# Editing a nanobody against a phage tail protein

The target is a phage tail protein from Pseudomonadota.

Target sequence: MAAYVTRQGDVLDVVALKHYGRVSSSIVTAILEANYDLSEHGPILPGGLAIDLPDMTLPSSVQNGVSLWD

Starting nanobody, numbered sequentially along the chain: QVQLVESGGGLVQAGGSLRLSCAASGRTSNIFLRGWFRQAQGKEREFVATISSLTDRIYYTNSVKGRFTISRDDATNTVYLQMNSLKPEDTAIYYCAAYPLYYDEYERDWDVTDYWGQGTQVTVSS

Here is the predicted structure of the unmutated complex.
Amino acid sequence: MAAYVTRQGDVLDVVALKHYGRVSSSIVTAILEANYDLSEHGPILPGGLAIDLPDMTLPSSVQNGVSLWD
Amino acid sequence: QVQLVESGGGLVQAGGSLRLSCAASGRTSNIFLRGWFRQAQGKEREFVATISSLTDRIYYTNSVKGRFTISRDDATNTVYLQMNSLKPEDTAIYYCAAYPLYYDEYERDWDVTDYWGQGTQVTVSS
Repeated sequence: MAAYVTRQGDVLDVVALKHYGRVSSSIVTAILEANYDLSEHGPILPGGLAIDLPDMTLPSSVQNGVSLWD
Repeated sequence: QVQLVESGGGLVQAGGSLRLSCAASGRTSNIFLRGWFRQAQGKEREFVATISSLTDRIYYTNSVKGRFTISRDDATNTVYLQMNSLKPEDTAIYYCAAYPLYYDEYERDWDVTDYWGQGTQVTVSS
């Protein structure tokens, strides 16, 4: 479980992408379940919000960077 | 270099419906989040609805859940907001937003920017 303090304008999907190297609906769900009331802030987060980022086991086939742009 | 053009605003009686459209042009391939924000007179702009292409998740602010539906048409690069059961409290300028995601090779990290439409007025009379 890693902790992250948001900056004004952070987008949860991108916070997850930066931390885990990938993002999916299930990853976002895990973050929301670990963080009471996070969904009340909407997709664009205020600064100074503490987020617990739960440990996620990544499949070895995606370990070297998932490209979301190709 | 994204251009957003909103349409569909207007005057409607309480209980009525409107459908807003937001067409995107320019460099749209990197857009990962699209949505709608609104600003009532004398208030700060607030989140209404968004749709993510990274996760396929849709978010709504609590006051519009069950009444508003966001959707997209990828063939036309257009996002819609179907607004049903409108209330006077929904009166605002509605802005379309698009958030591209870029990989910054210098910082070796992802960077997010935002683009906004000009806004379209929605007025709900009682």

All structures and outcomes here were computed rather than measured, so every statement about binding is a prediction from a modelled interface.

## CDR3 and its neighbours

Trial 1 changed L to Q at position 101, in CDR3, and predicted affinity fell. The leucine had rested against V14 on a target helix, whereas glutamine made no lasting contact. The binder's W110 also lost touch with target L17. A polar amide was probably a poor substitute for a hydrocarbon side chain on this nonpolar patch.

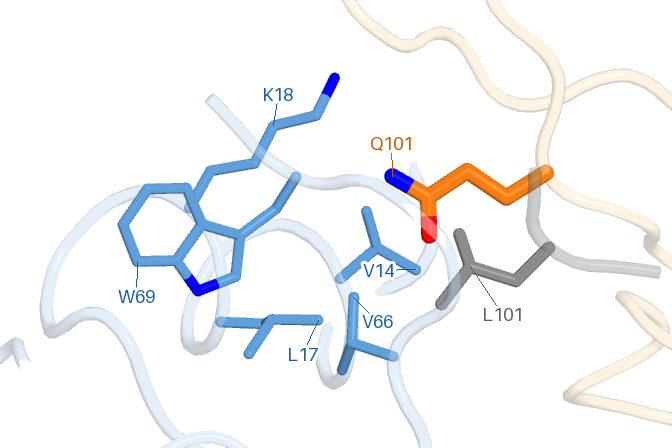
L to Q at position 101 near target V14, L17, K18, V66 and W69, with the old side chain in gray, the new one in orange and target residues in blue. Throughout, dashed lines are the polar contacts of just the one model drawn; the description keeps to bonds found in a majority of the models.

In trial 2, D to N at position 109 of CDR3 left predicted binding about the same. Aspartate had lain against target K18 and formed a salt bridge with it. Asparagine kept the contact without the charge pairing, which suggests that the bridge contributed little. The starting design remained the incumbent.

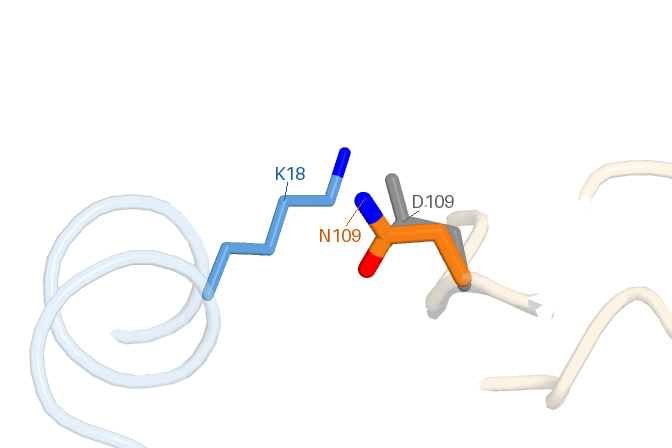
D to N at position 109, beside target K18.

Trial 3 tried Y to W at position 99, also in CDR3, with no appreciable effect on predicted affinity. Both rings leaned on I44 in a target loop. The larger one fitted but found no new partner, and it was not kept.

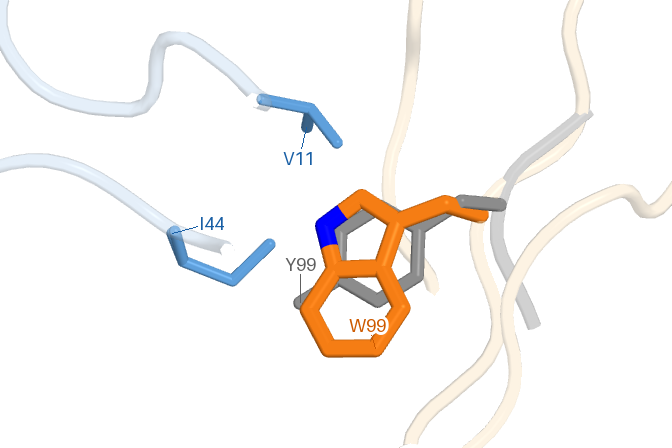
Y to W at position 99, with target V11 and I44.

## CDR2, CDR1 and the CDR3 charge

With L to Q at position 54 in CDR2, trial 4 gave a far poorer predicted binder. Leucine had touched target V23 and L68, while glutamine reached only V23. Nearby, the binder's T55 traded target V23 for S25, and its R57 lost a hydrogen bond to the S25 backbone. Binder F32 also shifted from target V11 to L17. The leucine may have helped seat the whole loop against a nonpolar surface.

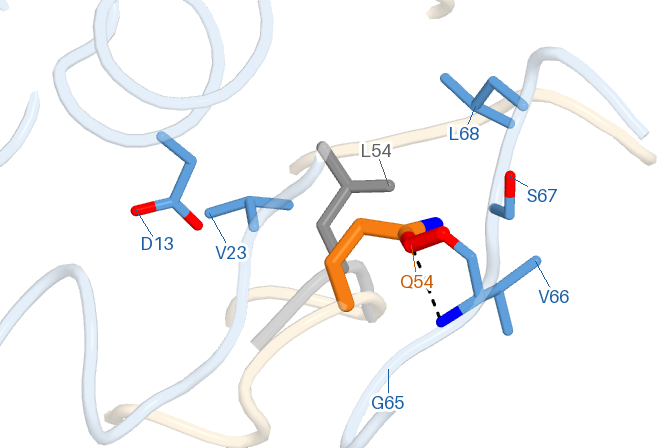
L to Q at position 54, among target D13, V23, G65, V66, S67 and L68.

Trial 5 made the edit D to E at position 109, and the modelled interface was about as good as before. The longer acid kept the salt bridge to target K18 but no longer nestled against it. Together with the asparagine result, this pointed to a tolerant position, and aspartate stayed.

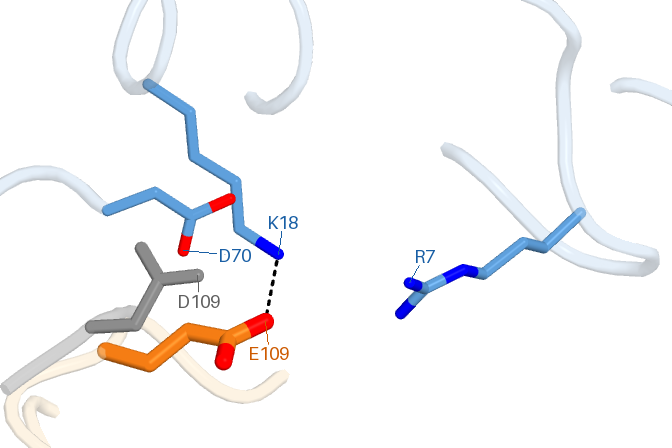
D to E at position 109, with target R7, K18 and D70.

Predicted binding was weaker after trial 6, F to L at position 32 in CDR1. Phenylalanine had covered target V11 and V14, but leucine held only V14. Although the binder's V112 picked up V11, its W110 lost side-chain packing with target L17 and K18. Being nonpolar was apparently not enough here, and the ring's size and shape seemed to matter too.

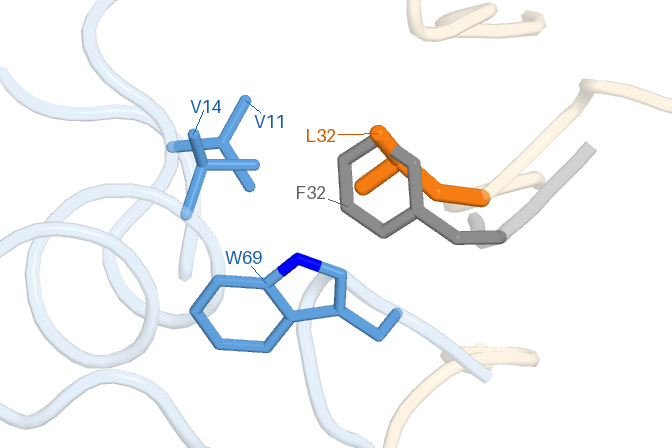
F to L at position 32, near target V11, V14 and W69.

Trial 7 replaced S with F at position 29 in CDR1, and predicted affinity hardly moved. Neither residue made steady contact with the target, so the added ring had nothing there to bury itself against. Serine was retained.

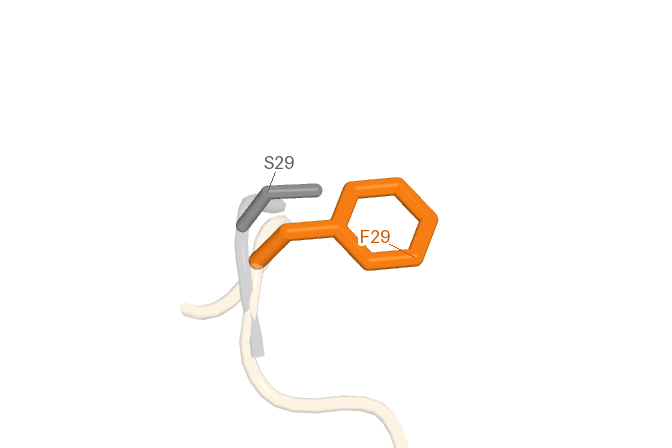
S to F at position 29, with no target residue close enough to draw.

In trial 8, Y to W at position 59 in CDR2 raised predicted affinity. Tyrosine had touched only target P43. Tryptophan kept that contact and extended to G42 in the same loop, as well as to the target's helical residues L12, L32 and S39. Its broad double ring probably filled a largely nonpolar space that tyrosine had left open. This design became the incumbent.

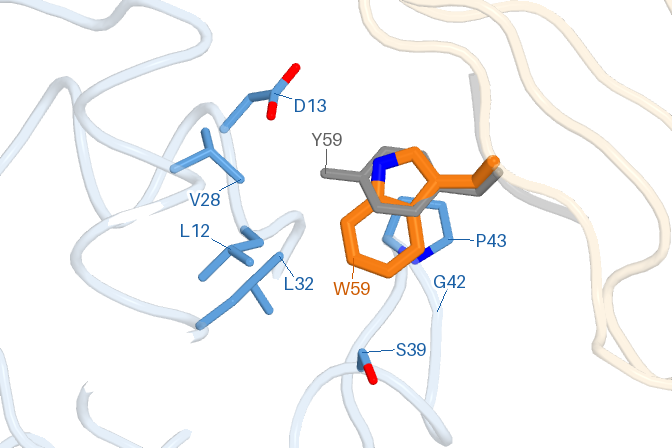
Y to W at position 59, among target L12, D13, V28, L32, S39, G42 and P43.

Trial 9 changed L to A at position 54, and the modelled interface deteriorated. In this incumbent, leucine sat against target V23. Alanine lost that contact and formed a backbone-to-backbone hydrogen bond with target G65.

Elsewhere, binder F32 exchanged target V11 for L17 and V66, and binder L33 reached target P43. The framework's F37 left target I44, and binder T55 lost its hydrogen bond to target D13. As with glutamine, removing leucine's nonpolar bulk seemed to unsettle contacts well beyond the edit.

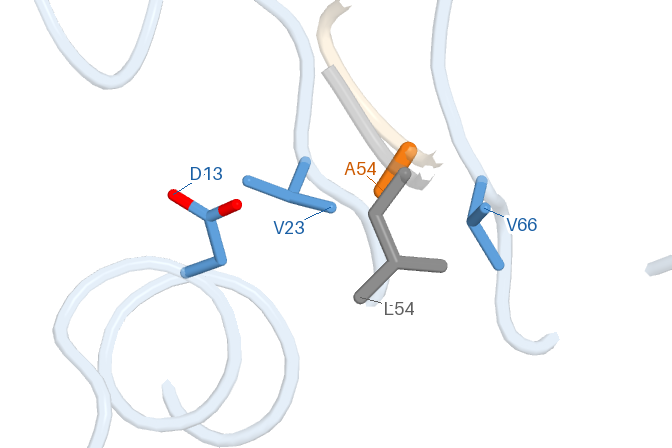
L to A at position 54, with target D13, V23 and V66.

For S to D at position 29, in trial 10, the predicted effect was neutral. Like serine, aspartate stayed clear of the target, leaving its charge without a partner across the interface. The incumbent stood.

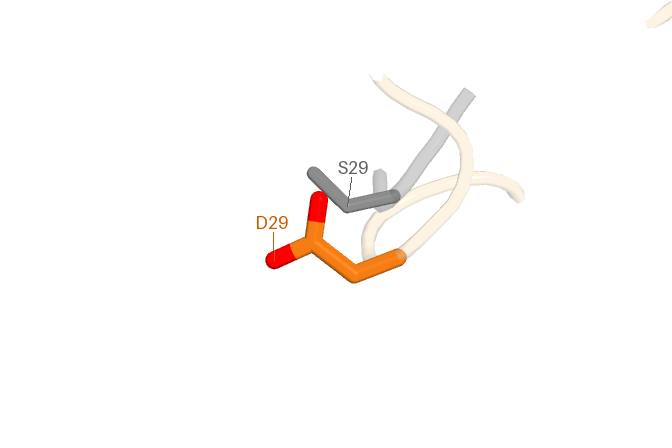
S to D at position 29, with no target residue near enough to show.

## Around the target's V11, D13 and V14

Trial 11 changed P to T at position 100 in CDR3, and predicted binding was stronger. Neither residue touched the target steadily, but the neighbouring binder residue Y99 gained contact with target V11. Proline restricts the backbone, so replacing it may have let the loop settle closer, though that is only an inference. The new incumbent carried both W59 and T100.

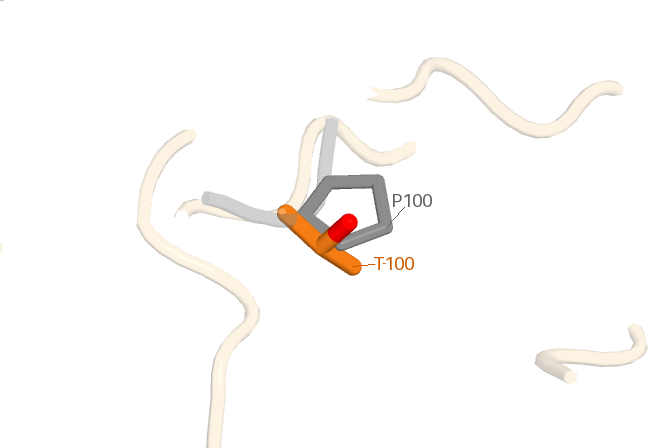
P to T at position 100, with no target residue within drawing range.

The predicted effect of trial 12, L to Y at position 101, was negative. Tyrosine lost leucine's contact with target V14 and made no stable replacement. Since glutamine had done the same, the site seemed to suit a compact aliphatic side chain better than either an amide or a bulky ring.

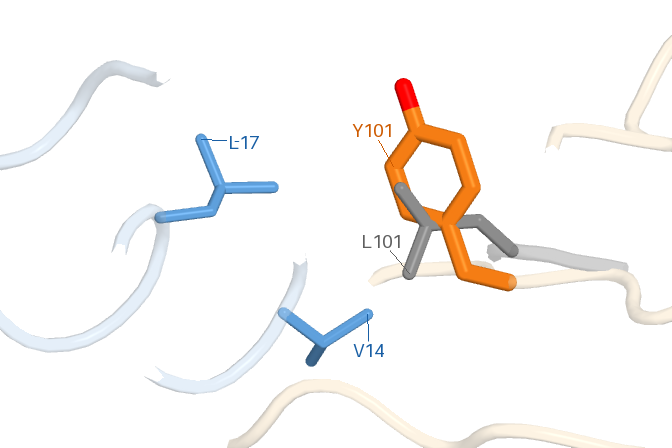
L to Y at position 101, near target V14 and L17.

Trial 13 repeated S to D at position 29 on the updated incumbent, and predicted affinity again held level. The position still had no steady target contact with either side chain, and the edit was not carried forward.

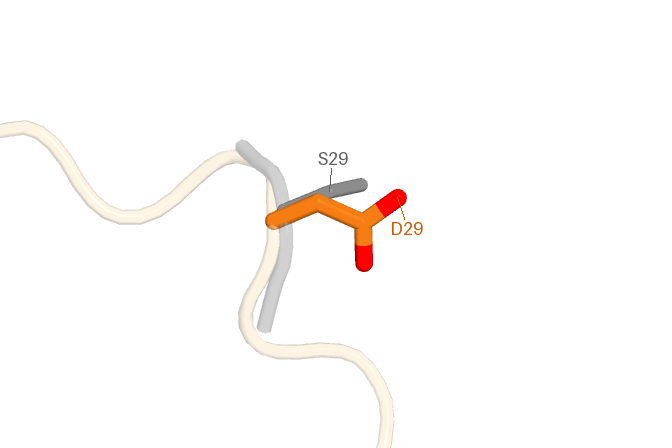
S to D at position 29 on the updated incumbent, with no target residue close enough to draw.

In trial 14, S to K at position 52 in CDR2 made predicted affinity fall sharply. Serine's hydrogen bond to target D13 became a salt bridge, but the rest of CDR2 suffered. Binder L54 left target V23, binder T55 left target S24, and binder R57 lost its hydrogen bond to the target's S25 backbone.

New contacts from binder F32 to target L68 and W69, and from binder L33 to target I44, did not compensate. Lysine was probably too long for the space, displacing the loop even as it paired with the opposite charge.

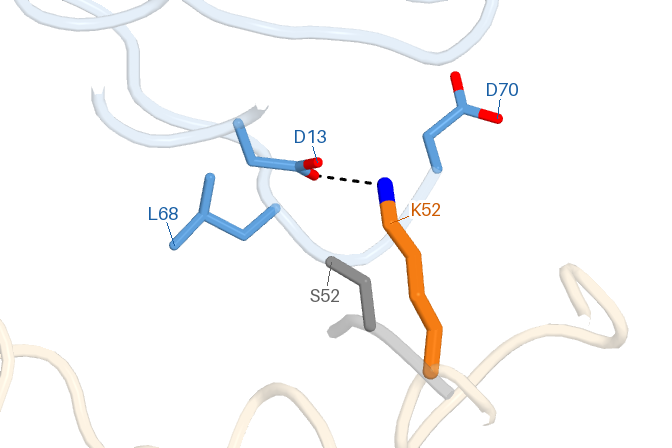
S to K at position 52, with target D13, L68 and D70.

Trial 15, Y to V at position 99, produced a much poorer predicted binder. Tyrosine had spanned target V11 and I44, which valine only grazed. Binder L33 moved onto I44, while binder W110 lost its backbone hydrogen bond with target K18. Given that tryptophan had been tolerated earlier, this position seemed to need the reach of a large side chain.

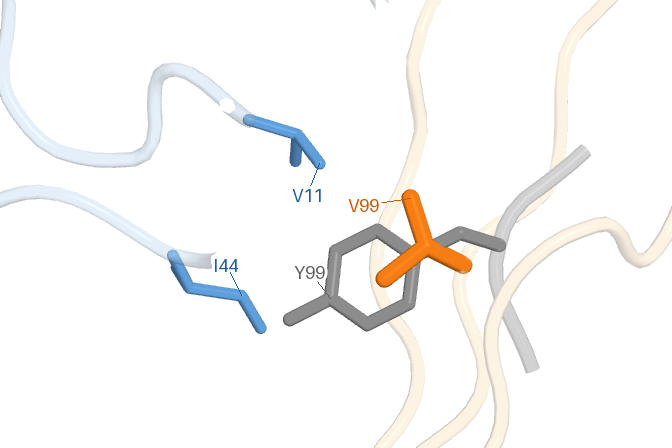
Y to V at position 99, with target V11 and I44.

The modelled interface deteriorated greatly in trial 16, with F to Y at position 32. Tyrosine still touched target V11 and V14, but target K18 lost both its salt bridge with binder D109 and its backbone hydrogen bond with binder W110. The ring's own contacts do not explain so large a drop. One possibility is that the added hydroxyl fitted badly in nonpolar surroundings and disturbed CDR3.

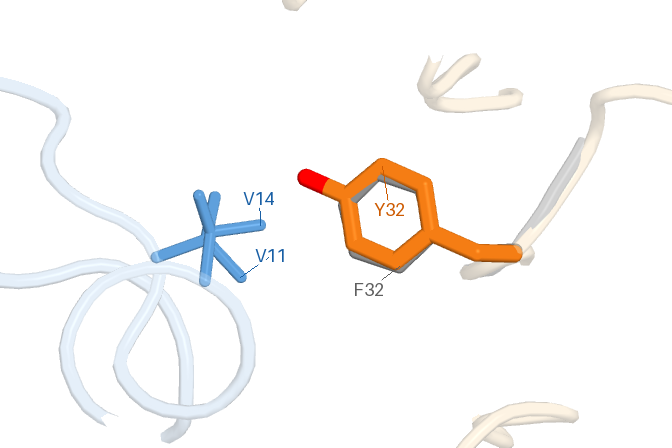
F to Y at position 32, beside target V11 and V14.

## What this target wants from a binder

The best design was the incumbent from trial 11, combining Y to W at position 59 with P to T at position 100. It was a far better predicted binder than the start, and its interface was modelled with confidence.

Final sequence: QVQLVESGGGLVQAGGSLRLSCAASGRTSNIFLRGWFRQAQGKEREFVATISSLTDRIWYTNSVKGRFTISRDDATNTVYLQMNSLKPEDTAIYYCAAYTLYYDEYERDWDVTDYWGQGTQVTVSS

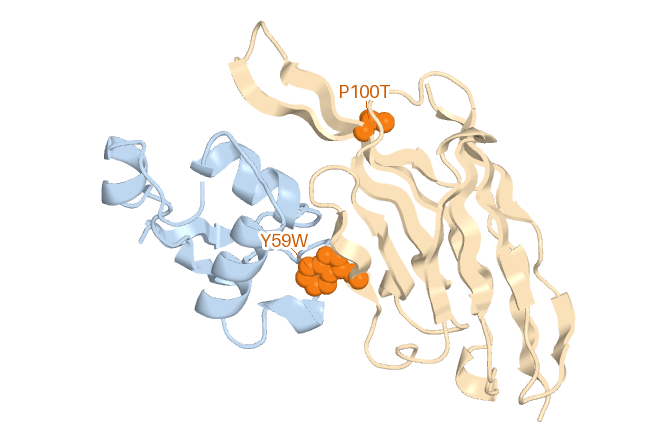
The whole final complex, with the target in pale blue, the binder in pale orange and the side chains that differ from the start as orange spheres.

The predictions favor closely fitted nonpolar side chains: binder F32 over target V11 and V14, L101 on target V14, and L54 on target V23. They also favor tryptophan at binder position 59, reaching from target P43 to L12 and L32, and a large aromatic at 99 by target I44. At binder position 100, threonine is preferred to proline.

Among polar contacts, the models favor the small binder S52 facing target D13. Binder R57 hydrogen-bonded to target S25 and T29, and binder W110 lay against target L17 and K18, though neither was edited. Binder positions 29 and 109 tolerated every substitution tried.

The predictions argue against shrinking binder residues 32, 54 or 99, adding polar groups at 32, 54 or 101, and introducing lysine at 52 for the sake of a salt bridge.